User: What is the target, and where does the antibody sit on it?

Model: It is a DUF739 domain-containing protein, or possibly one domain of it. The site combines two helical stretches with nearby loops and the chain ends. Every structure here is computed, and every verdict on binding comes from a prediction rather than a measurement.

User: Here are the sequences, numbered sequentially along each chain.

Target: MDYDLLKVKMKKNKVTYETMAKLLGLTLNGFANKINRTNSSGFYVDEANLIRQKLNLSQEEAFTIFFNN

Starting antibody Fv: VH: QVQLVQSGAEVKKPGASVKVSCKASGYTLDNSLISWVRQAPGQGIEWMGWIAGPGTFINYAQKVQGRVTMTTDRSTSTAYMDLRSLRSDDTAVYYCARNGRAKLGSGGSDNGMDVWGQGTTVTVSS VL: DVVMTQSPLSLPVTLGQPASISCRSSQSLLNKYGNIELNWFQQRPGQSPRRLIYKVSNRASGVPDRFSGSGSGTDFTLKISRVEAEDVGFYYCMQSLQYPYTFGGGTKVEIK

The two are predicted to dock like this:
Amino acid sequence: MDYDLLKVKMKKNKVTYETMAKLLGLTLNGFANKINRTNSSGFYVDEANLIRQKLNLSQEEAFTIFFNN
Amino acid sequence: QVQLVQSGAEVKKPGASVKVSCKASGYTLDNSLISWVRQAPGQGIEWMGWIAGPGTFINYAQKVQGRVTMTTDRSTSTAYMDLRSLRSDDTAVYYCARNGRAKLGSGGSDNGMDVWGQGTTVTVSS
Amino acid sequence: DVVMTQSPLSLPVTLGQPASISCRSSQSLLNKYGNIELNWFQQRPGQSPRRLIYKVSNRASGVPDRFSGSGSGTDFTLKISRVEAEDVGFYYCMQSLQYPYTFGGGTKVEIK
Repeated sequence: MDYDLLKVKMKKNKVTYETMAKLLGLTLNGFANKINRTNSSGFYVDEANLIRQKLNLSQEEAFTIFFNN
Repeated sequence: QVQLVQSGAEVKKPGASVKVSCKASGYTLDNSLISWVRQAPGQGIEWMGWIAGPGTFINYAQKVQGRVTMTTDRSTSTAYMDLRSLRSDDTAVYYCARNGRAKLGSGGSDNGMDVWGQGTTVTVSS
Repeated sequence: DVVMTQSPLSLPVTLGQPASISCRSSQSLLNKYGNIELNWFQQRPGQSPRRLIYKVSNRASGVPDRFSGSGSGTDFTLKISRVEAEDVGFYYCMQSLQYPYTFGGGTKVEIK
């Protein structure tokens, strides 16, 4: 459930937290809070879809990152 | 204001298929998950799966996997559930229900089924 | 699958009196972030279900404060402090911790 696989995929694709935050319309701190699950924060469905498109994630990868409990 | 409106009742024979529609209004389908559940006459509620509004994320209950296909049409803000190889024990009221803009994963502030469609009666009889 | 067991199956009540519905899960519904994924739904006769309670004790929007939820671990309770005529119908618990989501068998509340 933590977003460790997302962090790995961002590193492999050379996508920074700043780049992703801008894509999602978030501040850098806002993105960092979501990806680290700070204060029970997390990504919404529309944000997850944008991340999937940016990183070209497969359905299985996106499911593992966003939809496993 | 936020509504889910389902297609009308269906009478089918065993072996046929049924496709139930669920039109969303008052919000953007892309921001939600749509769950499908069913309730056989005089019985409880069974979850069948969900589909994300863009159609790119889908989770089927294993009990119905292989017979069900869930899709969305973003241009009409409509979700669909297609159940194939119908049997008499598929006779039920089928509901769509929304998980709004809830956070993904268990750390979110709310989870789903906050808005329900009116139900679609599917009768499977020989 | 997580099995959800409700009791009683039928609950005749007198108007204005309290009602209490029990739900038990076959495993803990606590996730690793400290949230308990237990929900309650009401289905009035001839109507769609509506959400009453989420995460054990949080009332959904528009739900009267005579409805309250409590519990921990595997044992959960829905209470109606003073039953009204409009409260007749079926009540279901549901776990949303893991797939497939599963419902209890339901409790019929009726006026005696």

What holds them together?

Model: Heavy-chain Trp50 and Phe57 in CDR-H2 and Leu104 in CDR-H3 share a hydrophobic patch formed by target Val45, Ala48, Phe63, Phe66 and Phe67. The light chain reaches the target's termini. Each variant is compared with the parent, the best design so far.

User: What happens with heavy-chain K103R and G107R plus light-chain Q98H?

Model: The trio is predicted to stabilize the complex and becomes the parent. In CDR-H3, Arg103 keeps the lysine's packing on target Ser41 and Tyr44, adds Gly42 and hydrogen-bonds to Tyr44. Arg107 rests on target Ser40, which glycine only grazed, while His98 makes no lasting contact. Arginine's reach may suit this polar loop, but no swap is isolated.

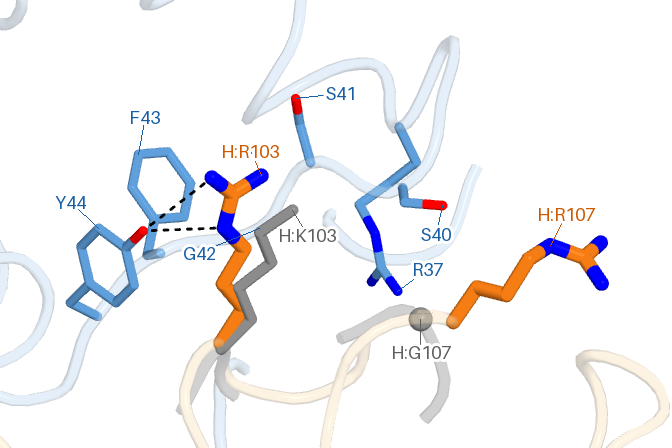
Heavy-chain K103R and G107R beside target Ser40, Ser41, Gly42 and Tyr44, with old side chains gray, new ones orange and target residues blue. The close-ups each come from a single predicted structure, whose polar contacts are dashed; some don't hold up in repeat predictions, and the text doesn't count them.

User: And heavy-chain P54I with A102L?

Model: This variant is more likely to bind, by the model, and both swaps carry forward. Ile54 packs on target Val45 and Asn49 as proline did, and Leu102 only brushes the target. The gain may be indirect, since heavy-chain Asn31 now hydrogen-bonds to target Asp46 and the Val45 and Asp46 backbone.

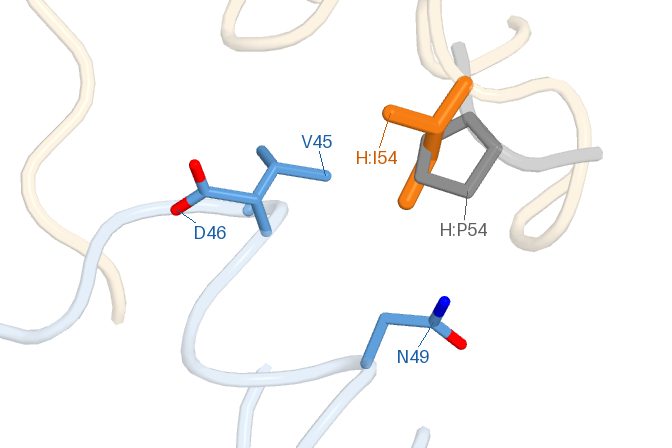
Heavy-chain P54I near target Val45, Asp46 and Asn49.

User: What about heavy-chain R107K and N111V?

Model: They are predicted to destabilize the complex, so the parent stays. Arg107's hydrogen bond to the target Arg37 backbone disappears, and neither new residue holds a contact. Lysine keeps the charge but perhaps lacks the right hydrogen-bonding geometry, though the valine could also be responsible.

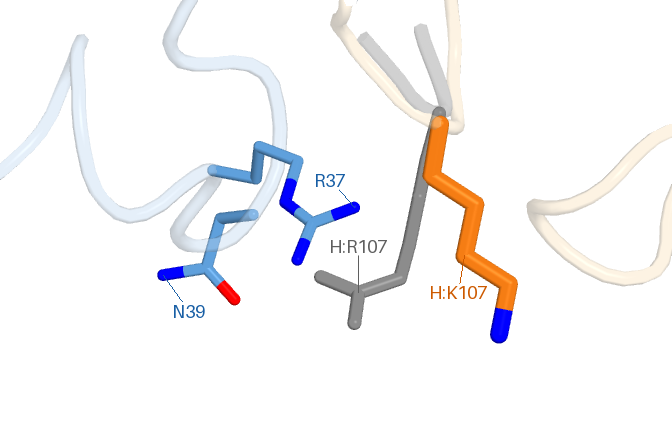
Heavy-chain R107K near target Arg37 and Asn39.

User: How does heavy-chain N111F fare?

Model: By the model, it is more likely to bind, making it the new parent. Asparagine at this CDR-H3 position hardly reached target Asn69, whereas phenylalanine packs on both Phe67 and Asn69. The ring probably spans a gap that asparagine and valine leave open.

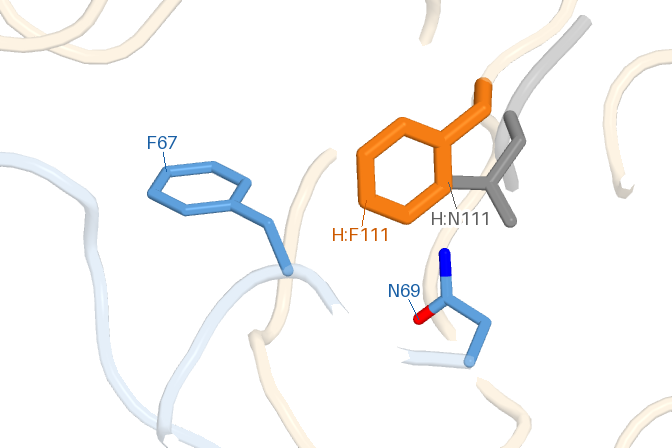
Heavy-chain N111F beside target Phe67 and Asn69.

User: And heavy-chain F57L?

Model: It is predicted to destabilize the complex severely and is dropped. Phe57 lies against target Val45, Ala48, Asn49, Arg52 and Phe67, but leucine retains only Phe67. Hydrophobicity alone seems insufficient without the ring's broad face.

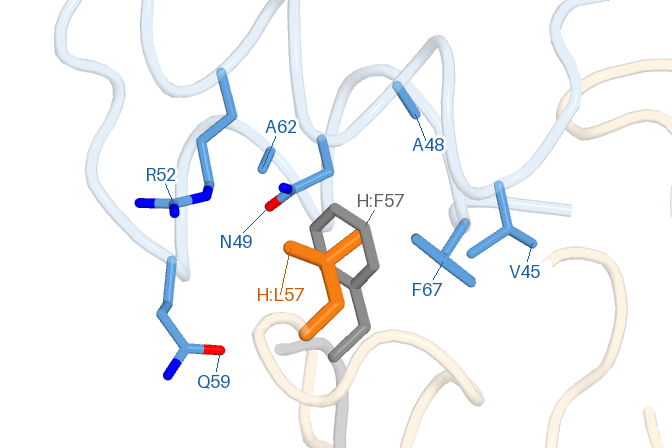
Heavy-chain F57L among target Val45, Ala48, Asn49, Arg52 and Phe67.

User: What does heavy-chain D30M do?

Model: Predicted stability is essentially unchanged, and the parent keeps its aspartate. This CDR-H1 residue skims target Val45, and methionine merely skims Asp46 as well, so the position appears peripheral.

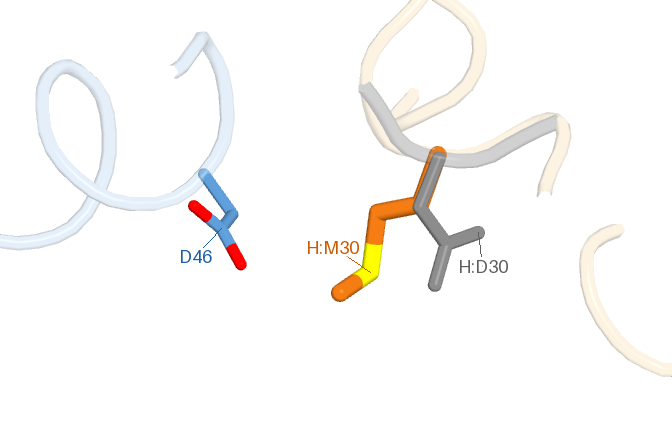
Heavy-chain D30M near target Asp46.

User: How about heavy-chain I54D with L102F?

Model: The pair is far less likely to bind, by the model, and is not kept. Phe102 gains packing on target Tyr44, but Asp54 loses the isoleucine's hold on Val45 and Asn49. Heavy-chain Asn31 also loses its hydrogen bonds. A carboxylate beside hydrophobic Val45 and acidic Asp46 is a plausible cause.

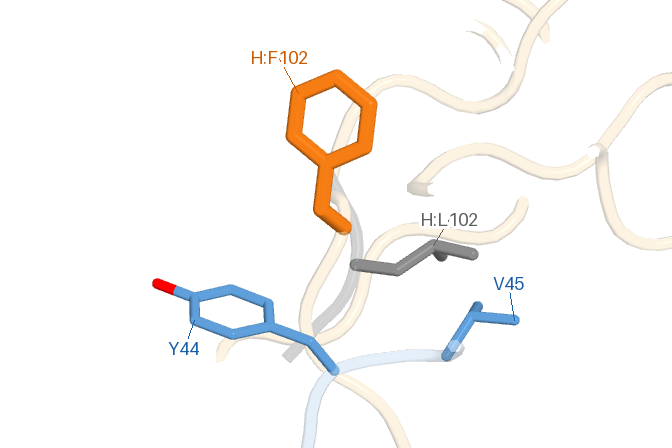
Heavy-chain L102F beside target Tyr44 and Val45.

User: And heavy-chain W50F?

Model: This swap is predicted to stabilize the complex and joins the parent. Both rings pack on target Phe63 and Phe67, so those contacts alone do not explain it. The smaller ring may let its neighbours settle, as heavy-chain Leu33 now reaches Phe67, although heavy-chain Phe57 leaves target Arg52.

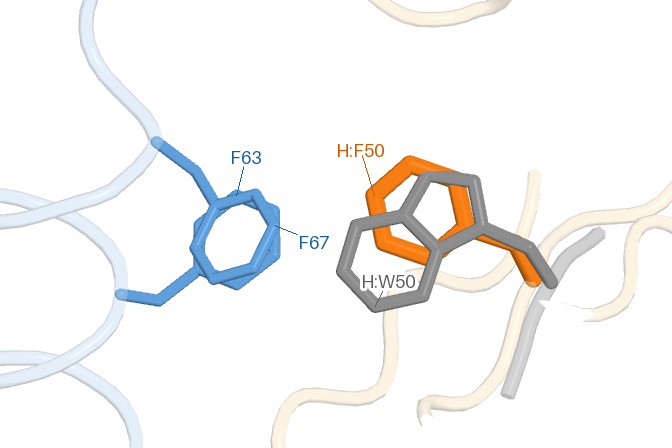
Heavy-chain W50F against target Phe63 and Phe67.

User: What comes of heavy-chain F50Y and I54V with light-chain N31L?

Model: A large destabilization is predicted, and the parent stands. Tyr50 retains both target phenylalanines, but the shorter Val54 loses target Val45, and Leu31 in CDR-L1 gives up the asparagine's packing on target Asn69. Either loss could matter, as could a new hydroxyl in the hydrophobic patch.

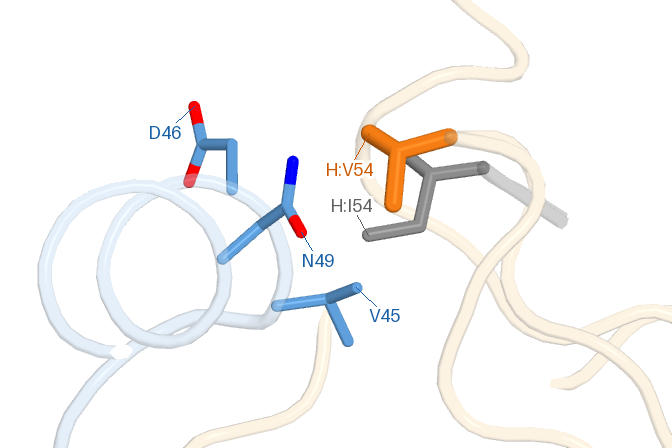
Heavy-chain I54V near target Val45, Asp46 and Asn49.

User: And heavy-chain T56V and L102G with light-chain Y99L?

Model: By the model, this variant is much less likely to bind, so it is set aside. Val56 packs on target Asn49 but cannot replace threonine's hydrogen bond. Leu99 in CDR-L3 loses the tyrosine's packing on target Phe63 and its bond to the Phe67 backbone. Both lost hydroxyls may count, and Gly102, still marginal to the interface, could loosen CDR-H3.

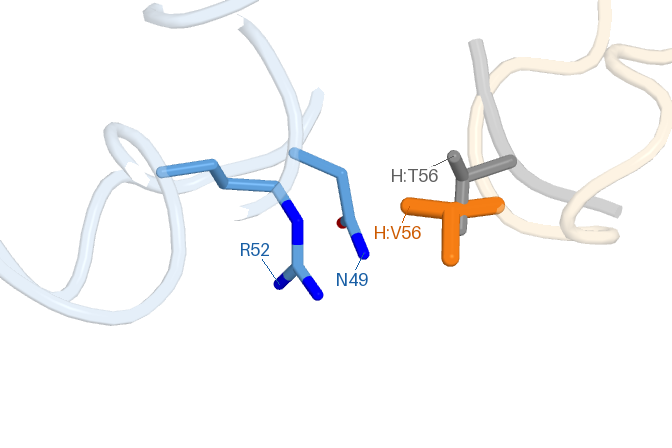
Heavy-chain T56V near target Asn49 and Arg52.

User: What about heavy-chain L33H with F57N?

Model: They are predicted to destabilize the complex greatly and are discarded. The variant has no reliable pose, so its contacts cannot be read. In the parent, both residues pack on target Phe67, and polar replacements presumably suit that patch poorly.

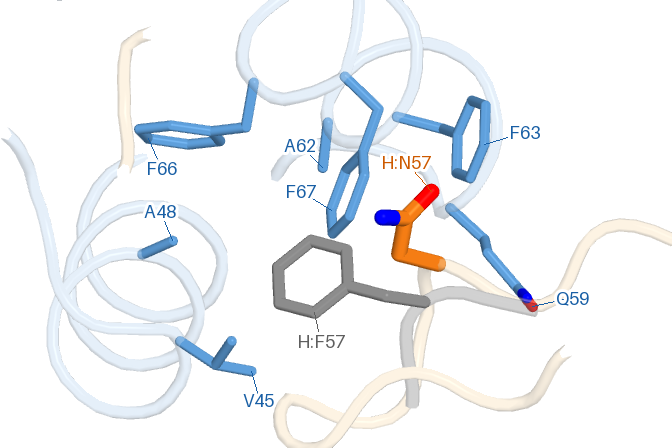
Heavy-chain F57N, with the variant laid onto the parent's pose, near target Val45, Ala48, Ala62 and Phe67.

User: How do heavy-chain G105N and R107G turn out?

Model: The variant is less likely to bind, by the model, and the parent remains. Asn105 trades glycine's backbone bond to target Tyr3 for packing on Tyr3 and Phe66 and bonds to Arg37 and Ile65. However, Gly107 loses arginine's contact with target Asn39, and light-chain Lys32 and Tyr33 lose their bonds to target Met1. Those losses may outweigh the gains.

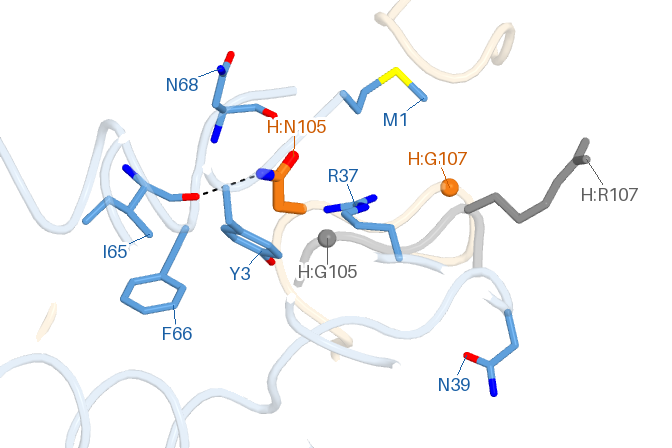
Heavy-chain G105N and R107G near target Tyr3, Arg37, Asn39, Ile65 and Phe66.

User: And heavy-chain L104I with light-chain Y99W?

Model: Together they are predicted to destabilize the complex sharply, and neither is kept. Ile104 preserves the backbone bond with target Phe43, but its packing shifts from Phe43 to Phe66. Trp99 packs on target Phe63 and Phe67 without tyrosine's bond to the Phe67 backbone. Altered branching or the missing hydroxyl could be the cause.

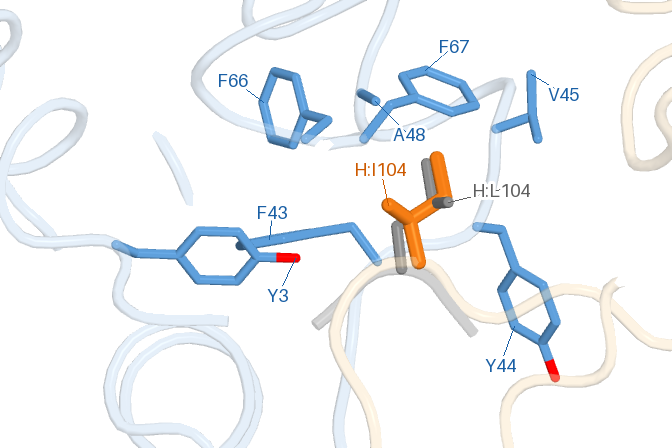
Heavy-chain L104I among target Phe43, Val45, Phe66 and Phe67.

User: What about heavy-chain F50W with S106G?

Model: This pair is less likely to bind, by the model, leaving the parent in place. Trp50 keeps target Phe63 and Phe67, but heavy-chain Leu33 loses Phe67, consistent with the earlier comparison of these rings. Gly106 also gives up serine's packing on target Ser41.

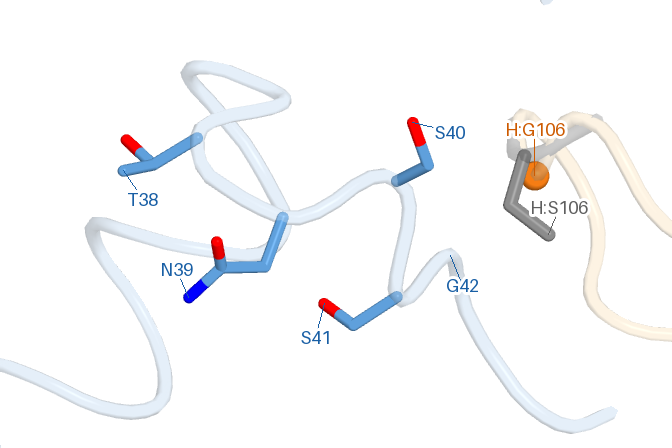
Heavy-chain S106G near target Ser40, Ser41 and Gly42.

User: And heavy-chain F57W with light-chain Y99F?

Model: The predicted destabilization is large, so the parent is retained. Trp57 gains target Arg52 and Phe66 but loses Val45 and Ala62, while heavy-chain Asn31 lets go of target Asp46. Phe99 packs on target Phe63 and Phe67 but cannot hydrogen-bond to the backbone. The bulkier ring and the absent hydroxyl are both suspects.

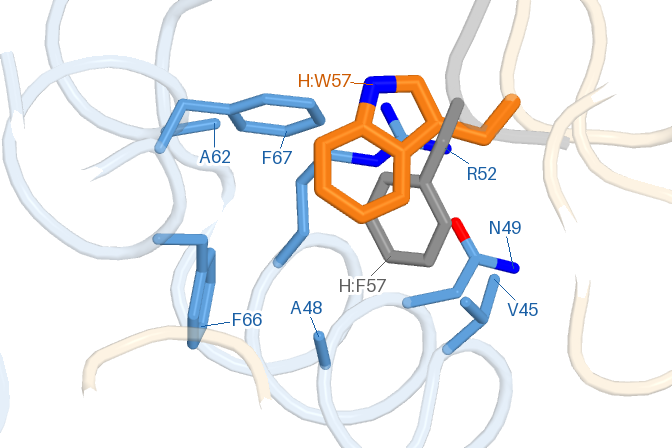
Heavy-chain F57W, with the parent laid onto the new pose, near target Val45, Arg52, Ala62 and Phe66.

User: Which design comes out best overall?

Model: The one carrying heavy-chain W50F, P54I, A102L, K103R, G107R and N111F with light-chain Q98H. By the model, it is far more likely to bind than the starting antibody, and its predicted interface is confident.

Its sequence is: VH: QVQLVQSGAEVKKPGASVKVSCKASGYTLDNSLISWVRQAPGQGIEWMGFIAGIGTFINYAQKVQGRVTMTTDRSTSTAYMDLRSLRSDDTAVYYCARNGRLRLGSRGSDFGMDVWGQGTTVTVSS VL: DVVMTQSPLSLPVTLGQPASISCRSSQSLLNKYGNIELNWFQQRPGQSPRRLIYKVSNRASGVPDRFSGSGSGTDFTLKISRVEAEDVGFYYCMQSLHYPYTFGGGTKVEIK

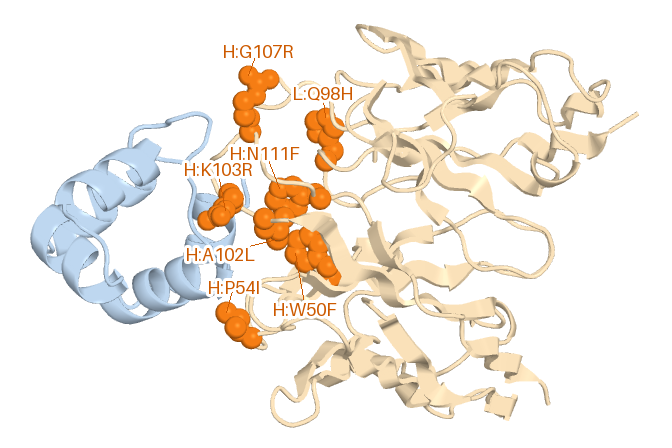
The whole final complex, with the target pale blue, the antibody pale orange and side chains that differ from the start as orange spheres.

User: So what does this target want from a binder?

Model: The predictions favor closely fitted hydrophobic side chains around target Val45, Phe63 and Phe67. Single swaps support phenylalanine at heavy-chain positions 50, 57 and 111, with Leu33, Ile54 and Leu104 completing that surface.

Around it, they favor polar partners: heavy-chain Asn31 for target Asp46, Thr56 for Asn49, Arg103 and Arg107 along the loop from Asn39 to Tyr44, and light-chain Tyr99 for the Phe67 backbone. That evidence is less direct, coming from contacts and combined swaps.

Avoid leucine at heavy-chain 57, and prefer phenylalanine to tryptophan at 50. Combined swaps also caution against polar or charged residues on the hydrophobic patch, replacing heavy-chain Arg107, and removing the hydroxyl of heavy-chain Thr56 or light-chain Tyr99.